# Fitting a nanobody to the helices of a Bacteroidota RNA-binding protein

Oily and charged side chains lie close together on the helical site of this RNA-binding protein from Bacteroidota. A binder has to cover methionines and leucines without stranding the polar groups beside them, which lose their water as the interface closes. Our binder is a 116-residue nanobody, numbered sequentially rather than by an antibody scheme. All structures and outcomes here come from computation, not from experiment.

Target sequence: MLNFIRVRRSNEQDIGEVLKDFFKAFKIDGKVNEIRIKEVWEEVMGKTMARYTSDVRLHNGQLKVFINSAPLKHELTYNKDVIIQRINEAFGEEIVNKLIIH

Starting nanobody: QVQLVESGGGLVQPRGSLRLSCAASGFTYKPPSISWYRQAPGKEREMVSTIFSWIVLTNYSDSVKGRFTISRDNAKNTVYLHMNSLKPEDTAVYYCNADTARGDPWGQGTQVTVSS

The two are predicted to dock like this:
Amino acid sequence: MLNFIRVRRSNEQDIGEVLKDFFKAFKIDGKVNEIRIKEVWEEVMGKTMARYTSDVRLHNGQLKVFINSAPLKHELTYNKDVIIQRINEAFGEEIVNKLIIH
Amino acid sequence: QVQLVESGGGLVQPRGSLRLSCAASGFTYKPPSISWYRQAPGKEREMVSTIFSWIVLTNYSDSVKGRFTISRDNAKNTVYLHMNSLKPEDTAVYYCNADTARGDPWGQGTQVTVSS
């Protein structure tokens, strides 16, 4: 019993991994991530970008953002990889693997 | 505490030019974007222009497109609003503010007055 706990801590955990495990246990399911994604989007992109964003949806690793400005939509399309990176950094894990800009 | 401070306002004739400065007091302050706003007497504060920090993108309200230019000097940690072809309707107190999710307090702003 105690050896099982020690093996898990010694082999798999640093502070970041322990926090990820706790977040999975406490943030619970995909619905929590779907709610949090709106807050994370605004935190990463700022209030001004959030004003041009009519909806944000996260489902099965796909992040859909609905942008009501054609010039902004164009520029976001060329920055998808860095946006995905910043969003996942804010979550502390790789939640998003695809960004779709509508 | 890091704050954004506006400066560079003044009295200018129509069709004149003016450069406003938005200086950050801390060199590590990197909000997602910094926006200029303006508020004329009796009107609501409105967005004028935005510069984003980590994507190459600027934005302008329709009323200032082609006349105003927003820029950033990272060495000075300062955002500028270059105003050209000024009109009486540009008369307002101009504010810069970070676009953080929590929101920053508004500064005192800098007055721009365009009159003949």
């Amino acid at each position: 019993m105690l050896n099982f706990i020690r093996v898990r801590r010694s082999n798999e955990q640093d502070i970041g991994e322990v926090l990820k495990d706790f977040f999975k246990a406490f943030k619970i399911d995909g619905k929590v991530n779907e709610i949090r994604i709106k807050e994370v989007w605004e935190e990463v992109m700022g209030k001004t970008m959030a004003r041009y964003t009519s909806d944000v949806r996260l489902h099965n690793g796909q992040l859909k953002v609905f942008i009501n400005s054609a010039p902004l939509k164009h520029e976001l399309t060329y920055n998808k990889d860095v946006i995905i990176q910043r969003i996942n950094e804010a979550f502390g894990e790789e939640i998003v693997n695809k960004l779709i800009i509508h | 505490q890091v704050q954004l401070v506006e400066s560079g306002g003044g009295l200018v004739q129509p069709r004149g030019s003016l450069r406003l400065s938005c200086a950050a007091s801390g060199f590590t302050y990197k909000p997602p974007s910094i926006s200029w706003y303006r508020q004329a007497p009796g009107k609501e504060r409105e967005m004028v222009s935005t510069i984003f920090s980590w994507i190459v993108l600027t934005n302008y309200s329709d009323s200032v497109k082609g006349r105003f230019t927003i820029s950033r000097d990272n060495a000075k940690n300062t955002v500028y609003l270059h105003m050209n072809s000024l009109k009486p309707e540009d008369t307002a107190v101009y504010y810069c503010n970070a676009d953080t999710a929590r929101g920053d307090p508004w500064g005192q702003g800098t007055q721009v007055t365009v009159s003949s």

Changes always refer to the nanobody, whose binding loops are CDR1, CDR2 and CDR3. Each trial builds on the best design so far and is compared with it.

## Trial 1: p.Ser35His/p.Leu57Gly/p.Thr100His

The predicted effect of p.Ser35His/p.Leu57Gly/p.Thr100His is strongly unfavorable for binding. Originally, Ser35 in CDR1 hydrogen-bonds to target Thr48, Leu57 in CDR2 rests on target Leu72 and Glu75, and Thr100 in CDR3 grazes target Lys47. The variant cannot be placed reliably, so its contacts are unknown. Glycine plausibly leaves a hydrophobic patch uncovered, though either histidine could also interfere.

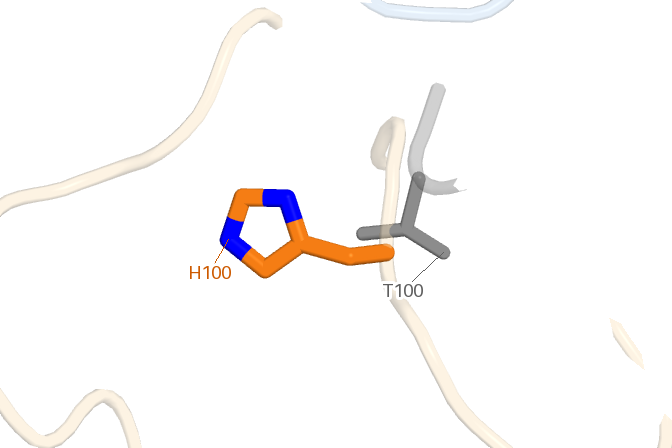
The p.Thr100His change overlaid on the earlier pose, with no target residue near enough to draw; close-ups show old side chains in gray, new ones in orange and target residues in blue. In every panel, a dashed line is a polar contact in that particular model; the discussion ignores those that don't recur across predictions.

## Trial 2: p.Trp54Arg/p.Leu57Phe/p.Ala101Gly

My prediction is that p.Trp54Arg/p.Leu57Phe/p.Ala101Gly greatly weakens binding. Trp54 in CDR2 normally lies against target Val44, Met45, Val82, Ile83 and Arg86, and hydrogen-bonds to the Val44 backbone. Ala101 in CDR3 meets target Glu42. No dependable pose emerges. Arginine is my suspect, since it brings positive charge into oily surroundings beside another arginine, but its effect is not isolated.

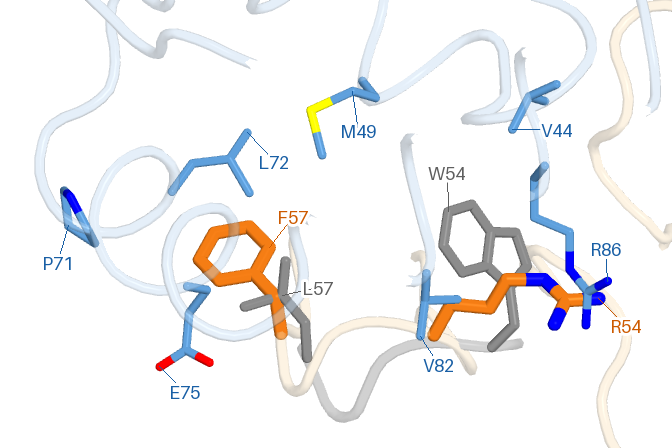
The p.Trp54Arg/p.Leu57Phe changes with target Val44, Leu72 and Arg86.

## Trial 3: p.Pro32Ala/p.Asn59Lys

With p.Pro32Ala/p.Asn59Lys, the modelled binder appears to hold the target less tightly. Pro32 in CDR1 sits against target Val44, Met45 and Gly46, while Asn59 in CDR2 hydrogen-bonds to target Tyr52. The variant's position is uncertain. Alanine offers less surface, and a long lysine may not reproduce the short amide's bond.

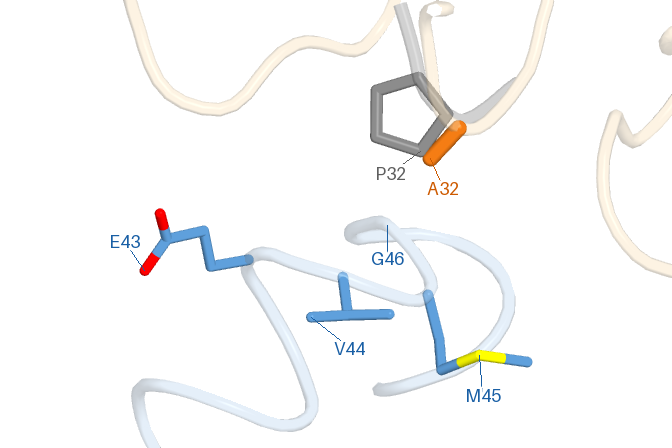
The p.Pro32Ala change beside target Val44, Met45 and Gly46.

## Trial 4: p.Pro32Leu/p.Trp54Ile

The p.Pro32Leu/p.Trp54Ile variant is a weaker predicted binder than the best design so far. Both original residues touch target Val44 and Met45, and their replacements yield no trustworthy pose. Isoleucine is hydrophobic but lacks tryptophan's broad face and ring NH, so oiliness alone may be insufficient at position 54.

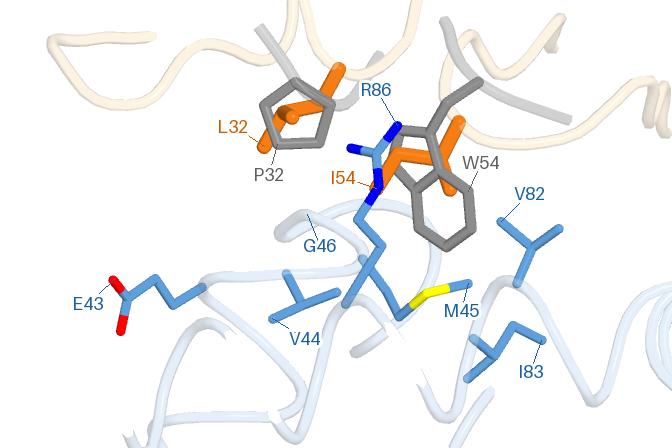
The p.Trp54Ile/p.Pro32Leu changes with target Val44, Met45 and Ile83.

## Trial 5: p.Ile55Ala/p.Leu57Ile

Against the target, p.Ile55Ala/p.Leu57Ile is computed to perform worse than the best design so far. Ile55 in CDR2 ordinarily leans on target Asn79, near Leu57's contact with target Leu72. The new arrangement is unresolved. Shortening one side chain and moving the other's branch toward the backbone may loosen their fit along this helix.

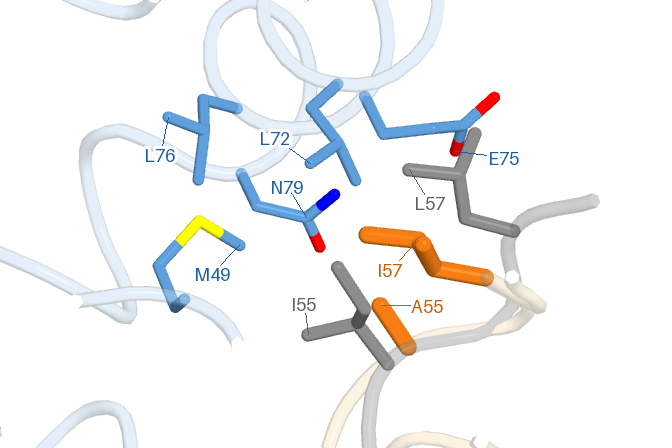
The p.Leu57Ile/p.Ile55Ala changes facing target Leu72, Glu75 and Asn79.

## Trial 6: p.Pro32Arg/p.Thr50Ile/p.Asp99Ser

Due to p.Pro32Arg/p.Thr50Ile/p.Asp99Ser, the predicted interaction is badly undermined. Thr50 in CDR2 normally touches target Thr48. Asp99 in CDR3 hydrogen-bonds to that threonine and pairs backbone to backbone with target Lys47. No credible complex results. Serine may be a poor substitute for the carboxylate, and arginine may sit badly near target Met45.

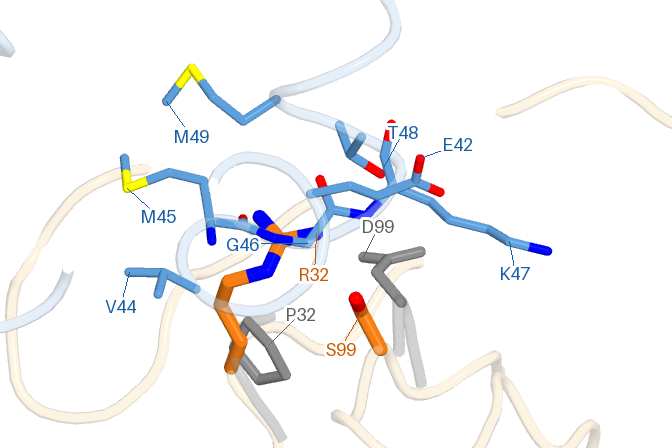
The p.Pro32Arg/p.Asp99Ser changes overlaid on the earlier pose, with target Met45, Lys47 and Thr48.

## Trial 7: p.Thr50Ser/p.Leu57Glu/p.Gly103Asp

The computed effect of p.Thr50Ser/p.Leu57Glu/p.Gly103Asp is unfavorable for binding. Serine removes a methyl group from a residue touching target Thr48, and Gly103 in CDR3 only brushes target Lys47 to begin with. Without a settled pose, I can only infer that Glu57 suits neither oily Leu72 nor like-charged Glu75 on the target.

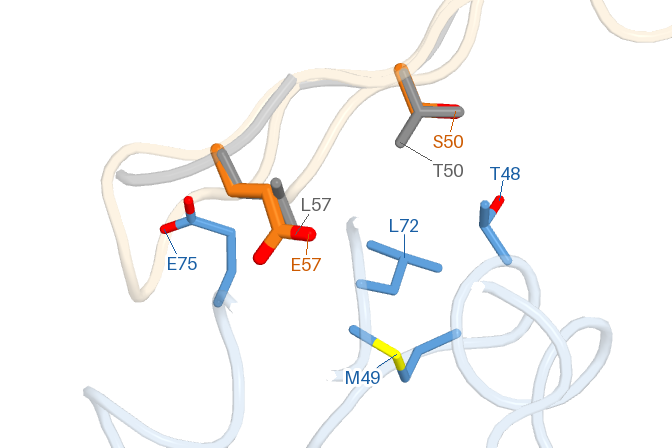
The p.Leu57Glu/p.Thr50Ser changes overlaid on the earlier pose, with target Thr48, Leu72 and Glu75.

## Trial 8: p.Val56Asn/p.Leu57Phe

My prediction is that p.Val56Asn/p.Leu57Phe strengthens binding. Where Leu57 meets target Leu72 and Glu75, Phe57 covers target Pro71 and Leu72, a good nonpolar match for an aromatic ring. Position 56 in CDR2 skims target Glu75 before and after. Elsewhere, Asp99 gains packing against target Thr48, while Trp54 loses it against target Val44.

The ring is the likelier explanation, though untested alone, and its presence here suggests that trial 2 suffers from its other changes. Both changes carry forward.

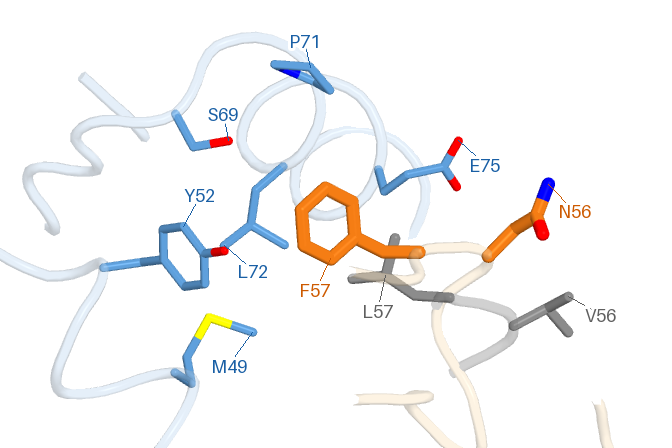
The p.Leu57Phe/p.Val56Asn changes with target Pro71, Leu72 and Glu75.

## Trial 9: p.Thr28Ile/p.Lys30Ser/p.Pro32Leu

With p.Thr28Ile/p.Lys30Ser/p.Pro32Leu, the modelled binder appears to hold the target about as tightly. CDR1 positions 28 and 30 make no lasting contact in either form. Leu32 keeps proline's contact with target Met45 but not Gly46.

Ser33 gains a hydrogen bond to target Thr48, Trp54 trades target Arg86 for Leu76, and Asp99 reaches target Gly46 but loses its backbone pairing with Lys47. Ala101 leaves target Glu42. These shifts may cancel out, and the changes are not kept.

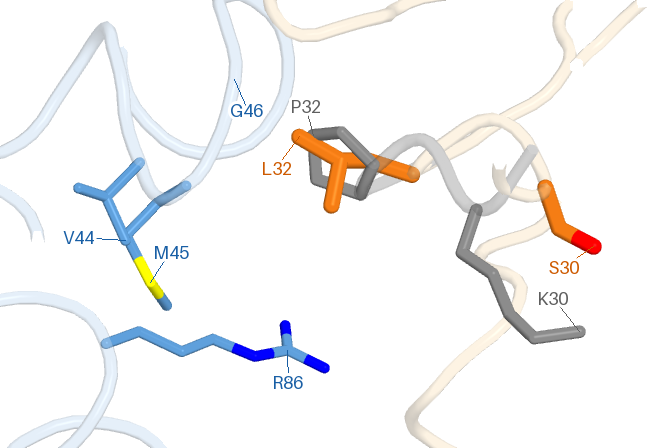
The p.Pro32Leu/p.Lys30Ser changes with target Met45 and Gly46.

## Trial 10: p.Phe52Asp/p.Phe57Gly/p.Asp99Tyr

The p.Phe52Asp/p.Phe57Gly/p.Asp99Tyr variant is a far weaker predicted binder than the best design so far. Phe52 in CDR2 normally covers target Thr48 and Met49. The variant, which has no reliable placement, gives up that ring, the ring over target Pro71 and Leu72, and the carboxylate at position 99. Any of these losses could matter.

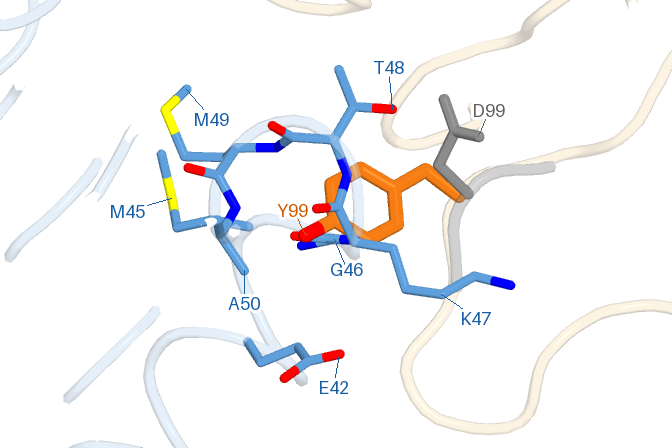
The p.Asp99Tyr change overlaid on the earlier pose, with target Gly46, Lys47 and Thr48.

## Trial 11: p.Phe52Tyr/p.Asn56Glu

Against the target, p.Phe52Tyr/p.Asn56Glu is expected to perform worse than the best design so far. Tyrosine adds a hydroxyl to the ring lying on target Thr48 and Met49, and glutamate puts negative charge near target Glu75. The pose is uncertain, so a buried hydroxyl and charge repulsion both remain possible explanations.

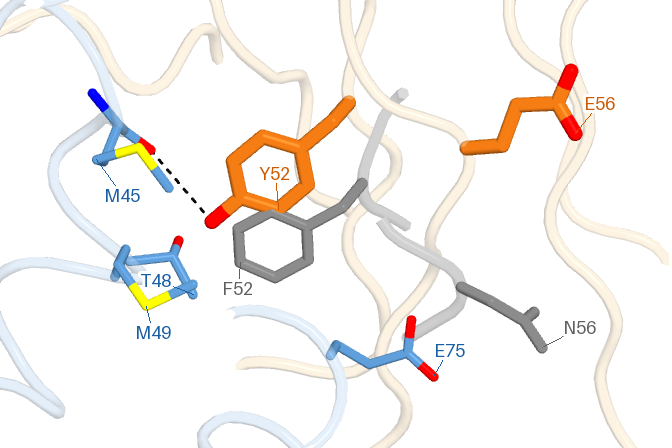
The p.Phe52Tyr/p.Asn56Glu changes with target Thr48, Met49 and Glu75.

## Trial 12: p.Phe57Lys/p.Gly103Asn

Due to p.Phe57Lys/p.Gly103Asn, the computed interaction is severely undermined. Position 103 starts with only a glancing contact to target Lys47, whereas Phe57 lies squarely on target Pro71 and Leu72. No convincing pose remains. Lysine might in principle pair with target Glu75, but it probably cannot replace the ring's nonpolar cover.

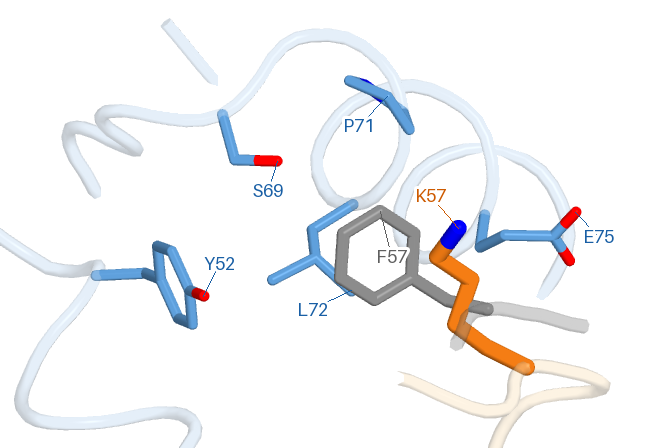
The p.Phe57Lys change with target Pro71, Leu72 and Glu75.

## Trial 13: p.Ile55Val/p.Phe57Asn

The predicted effect of p.Ile55Val/p.Phe57Asn is strongly unfavorable for binding. Valine trims Ile55, which at this stage rests on target Glu75, and asparagine replaces the ring on target Pro71 and Leu72 with a small amide. The new contacts cannot be assigned, but the result fits a preference for nonpolar bulk at position 57.

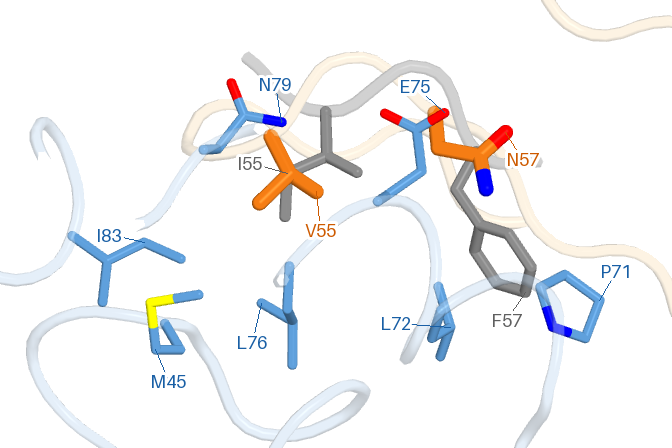
The p.Ile55Val/p.Phe57Asn changes with target Pro71, Leu72 and Glu75.

## Trial 14: p.Phe52Glu/p.Phe57Thr/p.Asp99His

My prediction is that p.Phe52Glu/p.Phe57Thr/p.Asp99His sharply weakens binding. The rings over target Met49 and Leu72 give way to charged and polar groups, and histidine replaces the aspartate bonded to target Thr48. No well-defined complex results. As in trial 10, packing and hydrogen bonding probably suffer together.

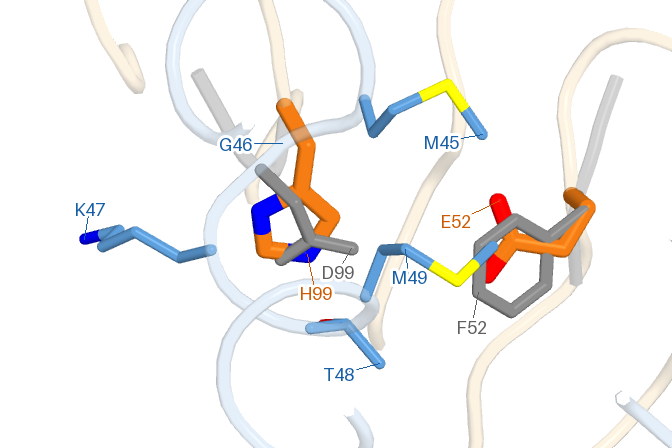
The p.Phe52Glu/p.Asp99His changes overlaid on the earlier pose, with target Lys47, Thr48 and Met49.

## Trial 15: p.Asn56Thr/p.Gly103Ala

With p.Asn56Thr/p.Gly103Ala, the modelled binder appears to hold the target less tightly. Position 56 still just reaches target Glu75, position 103 still grazes target Lys47, and Asp99 even gains packing against that lysine. These contacts do not explain the decline.

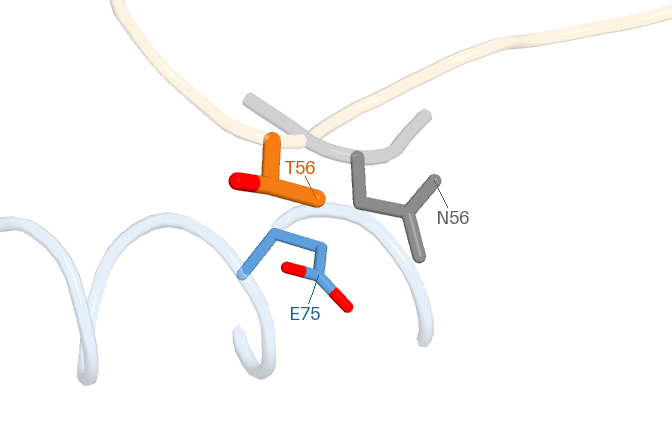
The p.Asn56Thr change beside target Glu75.

## Trial 16: p.Pro32Leu/p.Ala101Gly/p.Asp104Ser

The p.Pro32Leu/p.Ala101Gly/p.Asp104Ser variant is a stronger predicted binder than the best design so far. Leu32 again keeps target Met45 and releases Gly46. Gly101 exchanges alanine's packing on target Glu42 for light contact with Glu42, Glu43 and Gly46. In CDR3, Ser104 brushes target Lys47, where aspartate makes no steady contact.

Asp99 loses its backbone pairing with target Lys47 and its packing on Thr48, but now rests on Gly46 and hydrogen-bonds to the backbones of Lys47 and Thr48. Backbone NH groups near the start of a helix suit a carboxylate, and a more flexible CDR3 may help it reach them. No single change can take the credit, and all three carry forward.

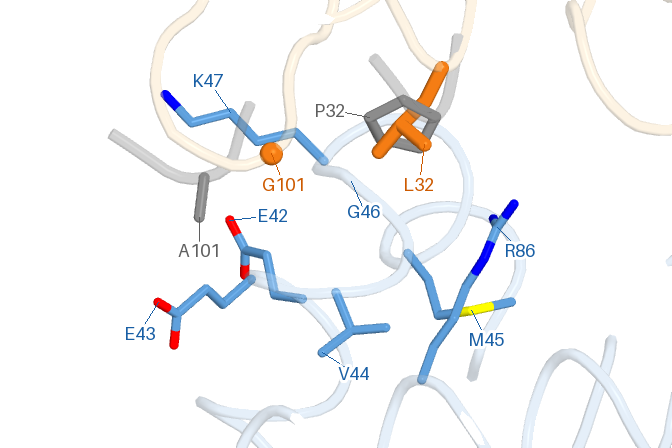
The p.Pro32Leu/p.Ala101Gly changes with target Glu42, Met45 and Gly46.

## Trial 17: p.Asp99Ile/p.Ser104Phe

Against the target, p.Asp99Ile/p.Ser104Phe is computed to perform far worse than the best design so far. Isoleucine's side chain cannot make aspartate's hydrogen bonds around target Lys47 and Thr48, and phenylalanine adds bulk where serine only skims Lys47. The pose is unresolved, but losing the polar anchor seems the likelier cause.

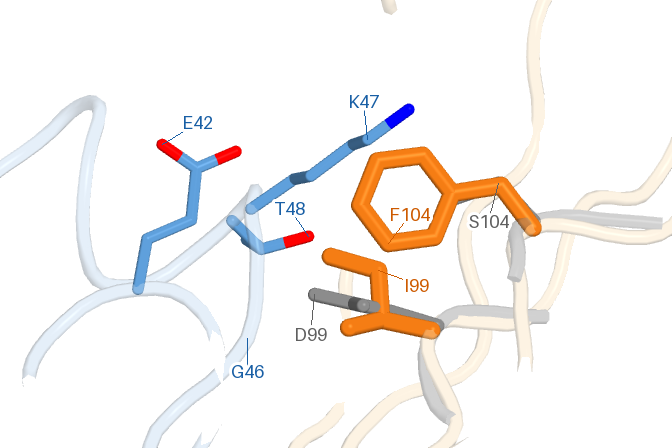
The p.Asp99Ile/p.Ser104Phe changes overlaid on the earlier pose, with target Gly46, Lys47 and Thr48.

## Trial 18: p.Pro31Ile/p.Gly103Ser

Due to p.Pro31Ile/p.Gly103Ser, the predicted interaction is reinforced. Neither position 31 in CDR1 nor position 103 in CDR3 keeps steady contact with the target, before or after. Altered loop shape is conceivable, but the contacts offer no explanation. Both changes are kept.

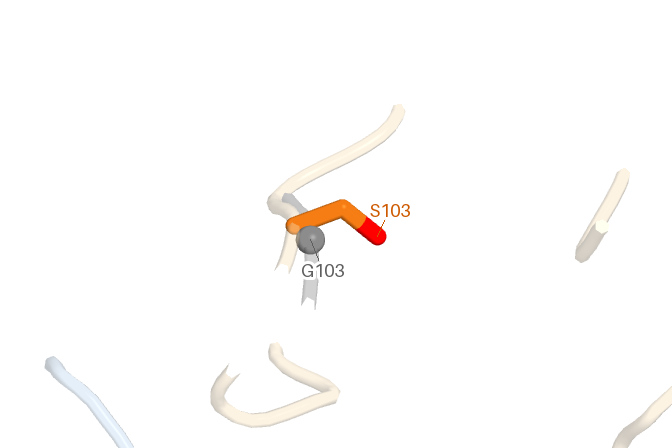
The p.Gly103Ser change, with no target residue near enough to draw.

## What this target wants from a binder

The best design overall comes from trial 18 and carries p.Pro31Ile/p.Pro32Leu/p.Val56Asn/p.Leu57Phe/p.Ala101Gly/p.Gly103Ser/p.Asp104Ser. It has a well-defined modelled interface and is predicted to bind far better than the starting nanobody.

Final nanobody: QVQLVESGGGLVQPRGSLRLSCAASGFTYKILSISWYRQAPGKEREMVSTIFSWINFTNYSDSVKGRFTISRDNAKNTVYLHMNSLKPEDTAVYYCNADTGRSSPWGQGTQVTVSS

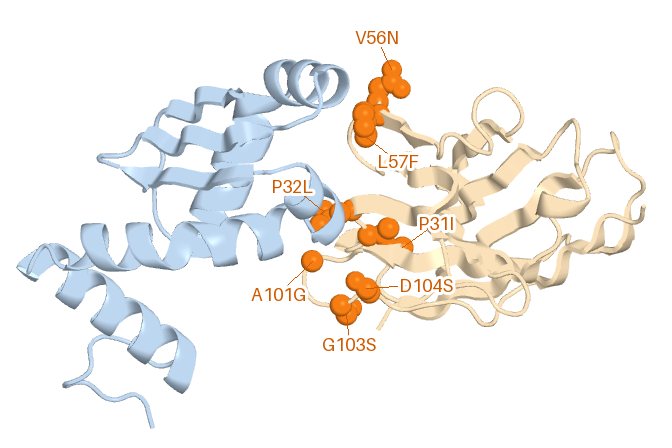
The final complex, with the target in pale blue, the binder in pale orange and side chains that differ from the start as orange spheres.

The predictions favor large nonpolar side chains across CDR2. Phe52 covers target Thr48 and Met49, Trp54 spans target Met45, Leu76, Asn79, Ile83 and Arg86, and Phe57 meets target Tyr52, Pro71 and Leu72. Ile55 against target Asn79 and Leu32 against target Met45 extend this surface.

Around it, they favor well-placed polar partners, especially Asp99 at the target's Gly46–Thr48 segment. Ser33 also hydrogen-bonds to target Thr48, Asn59 bonds to target Tyr52, and Arg102 forms a salt bridge with target Glu43, although Ser33 and Arg102 are never varied.

They disfavor small, polar or charged replacements for the three aromatic residues, acidic side chains near target Glu75, and loss of Asp99. Because every trial combines changes, these preferences are inferences from recurring patterns.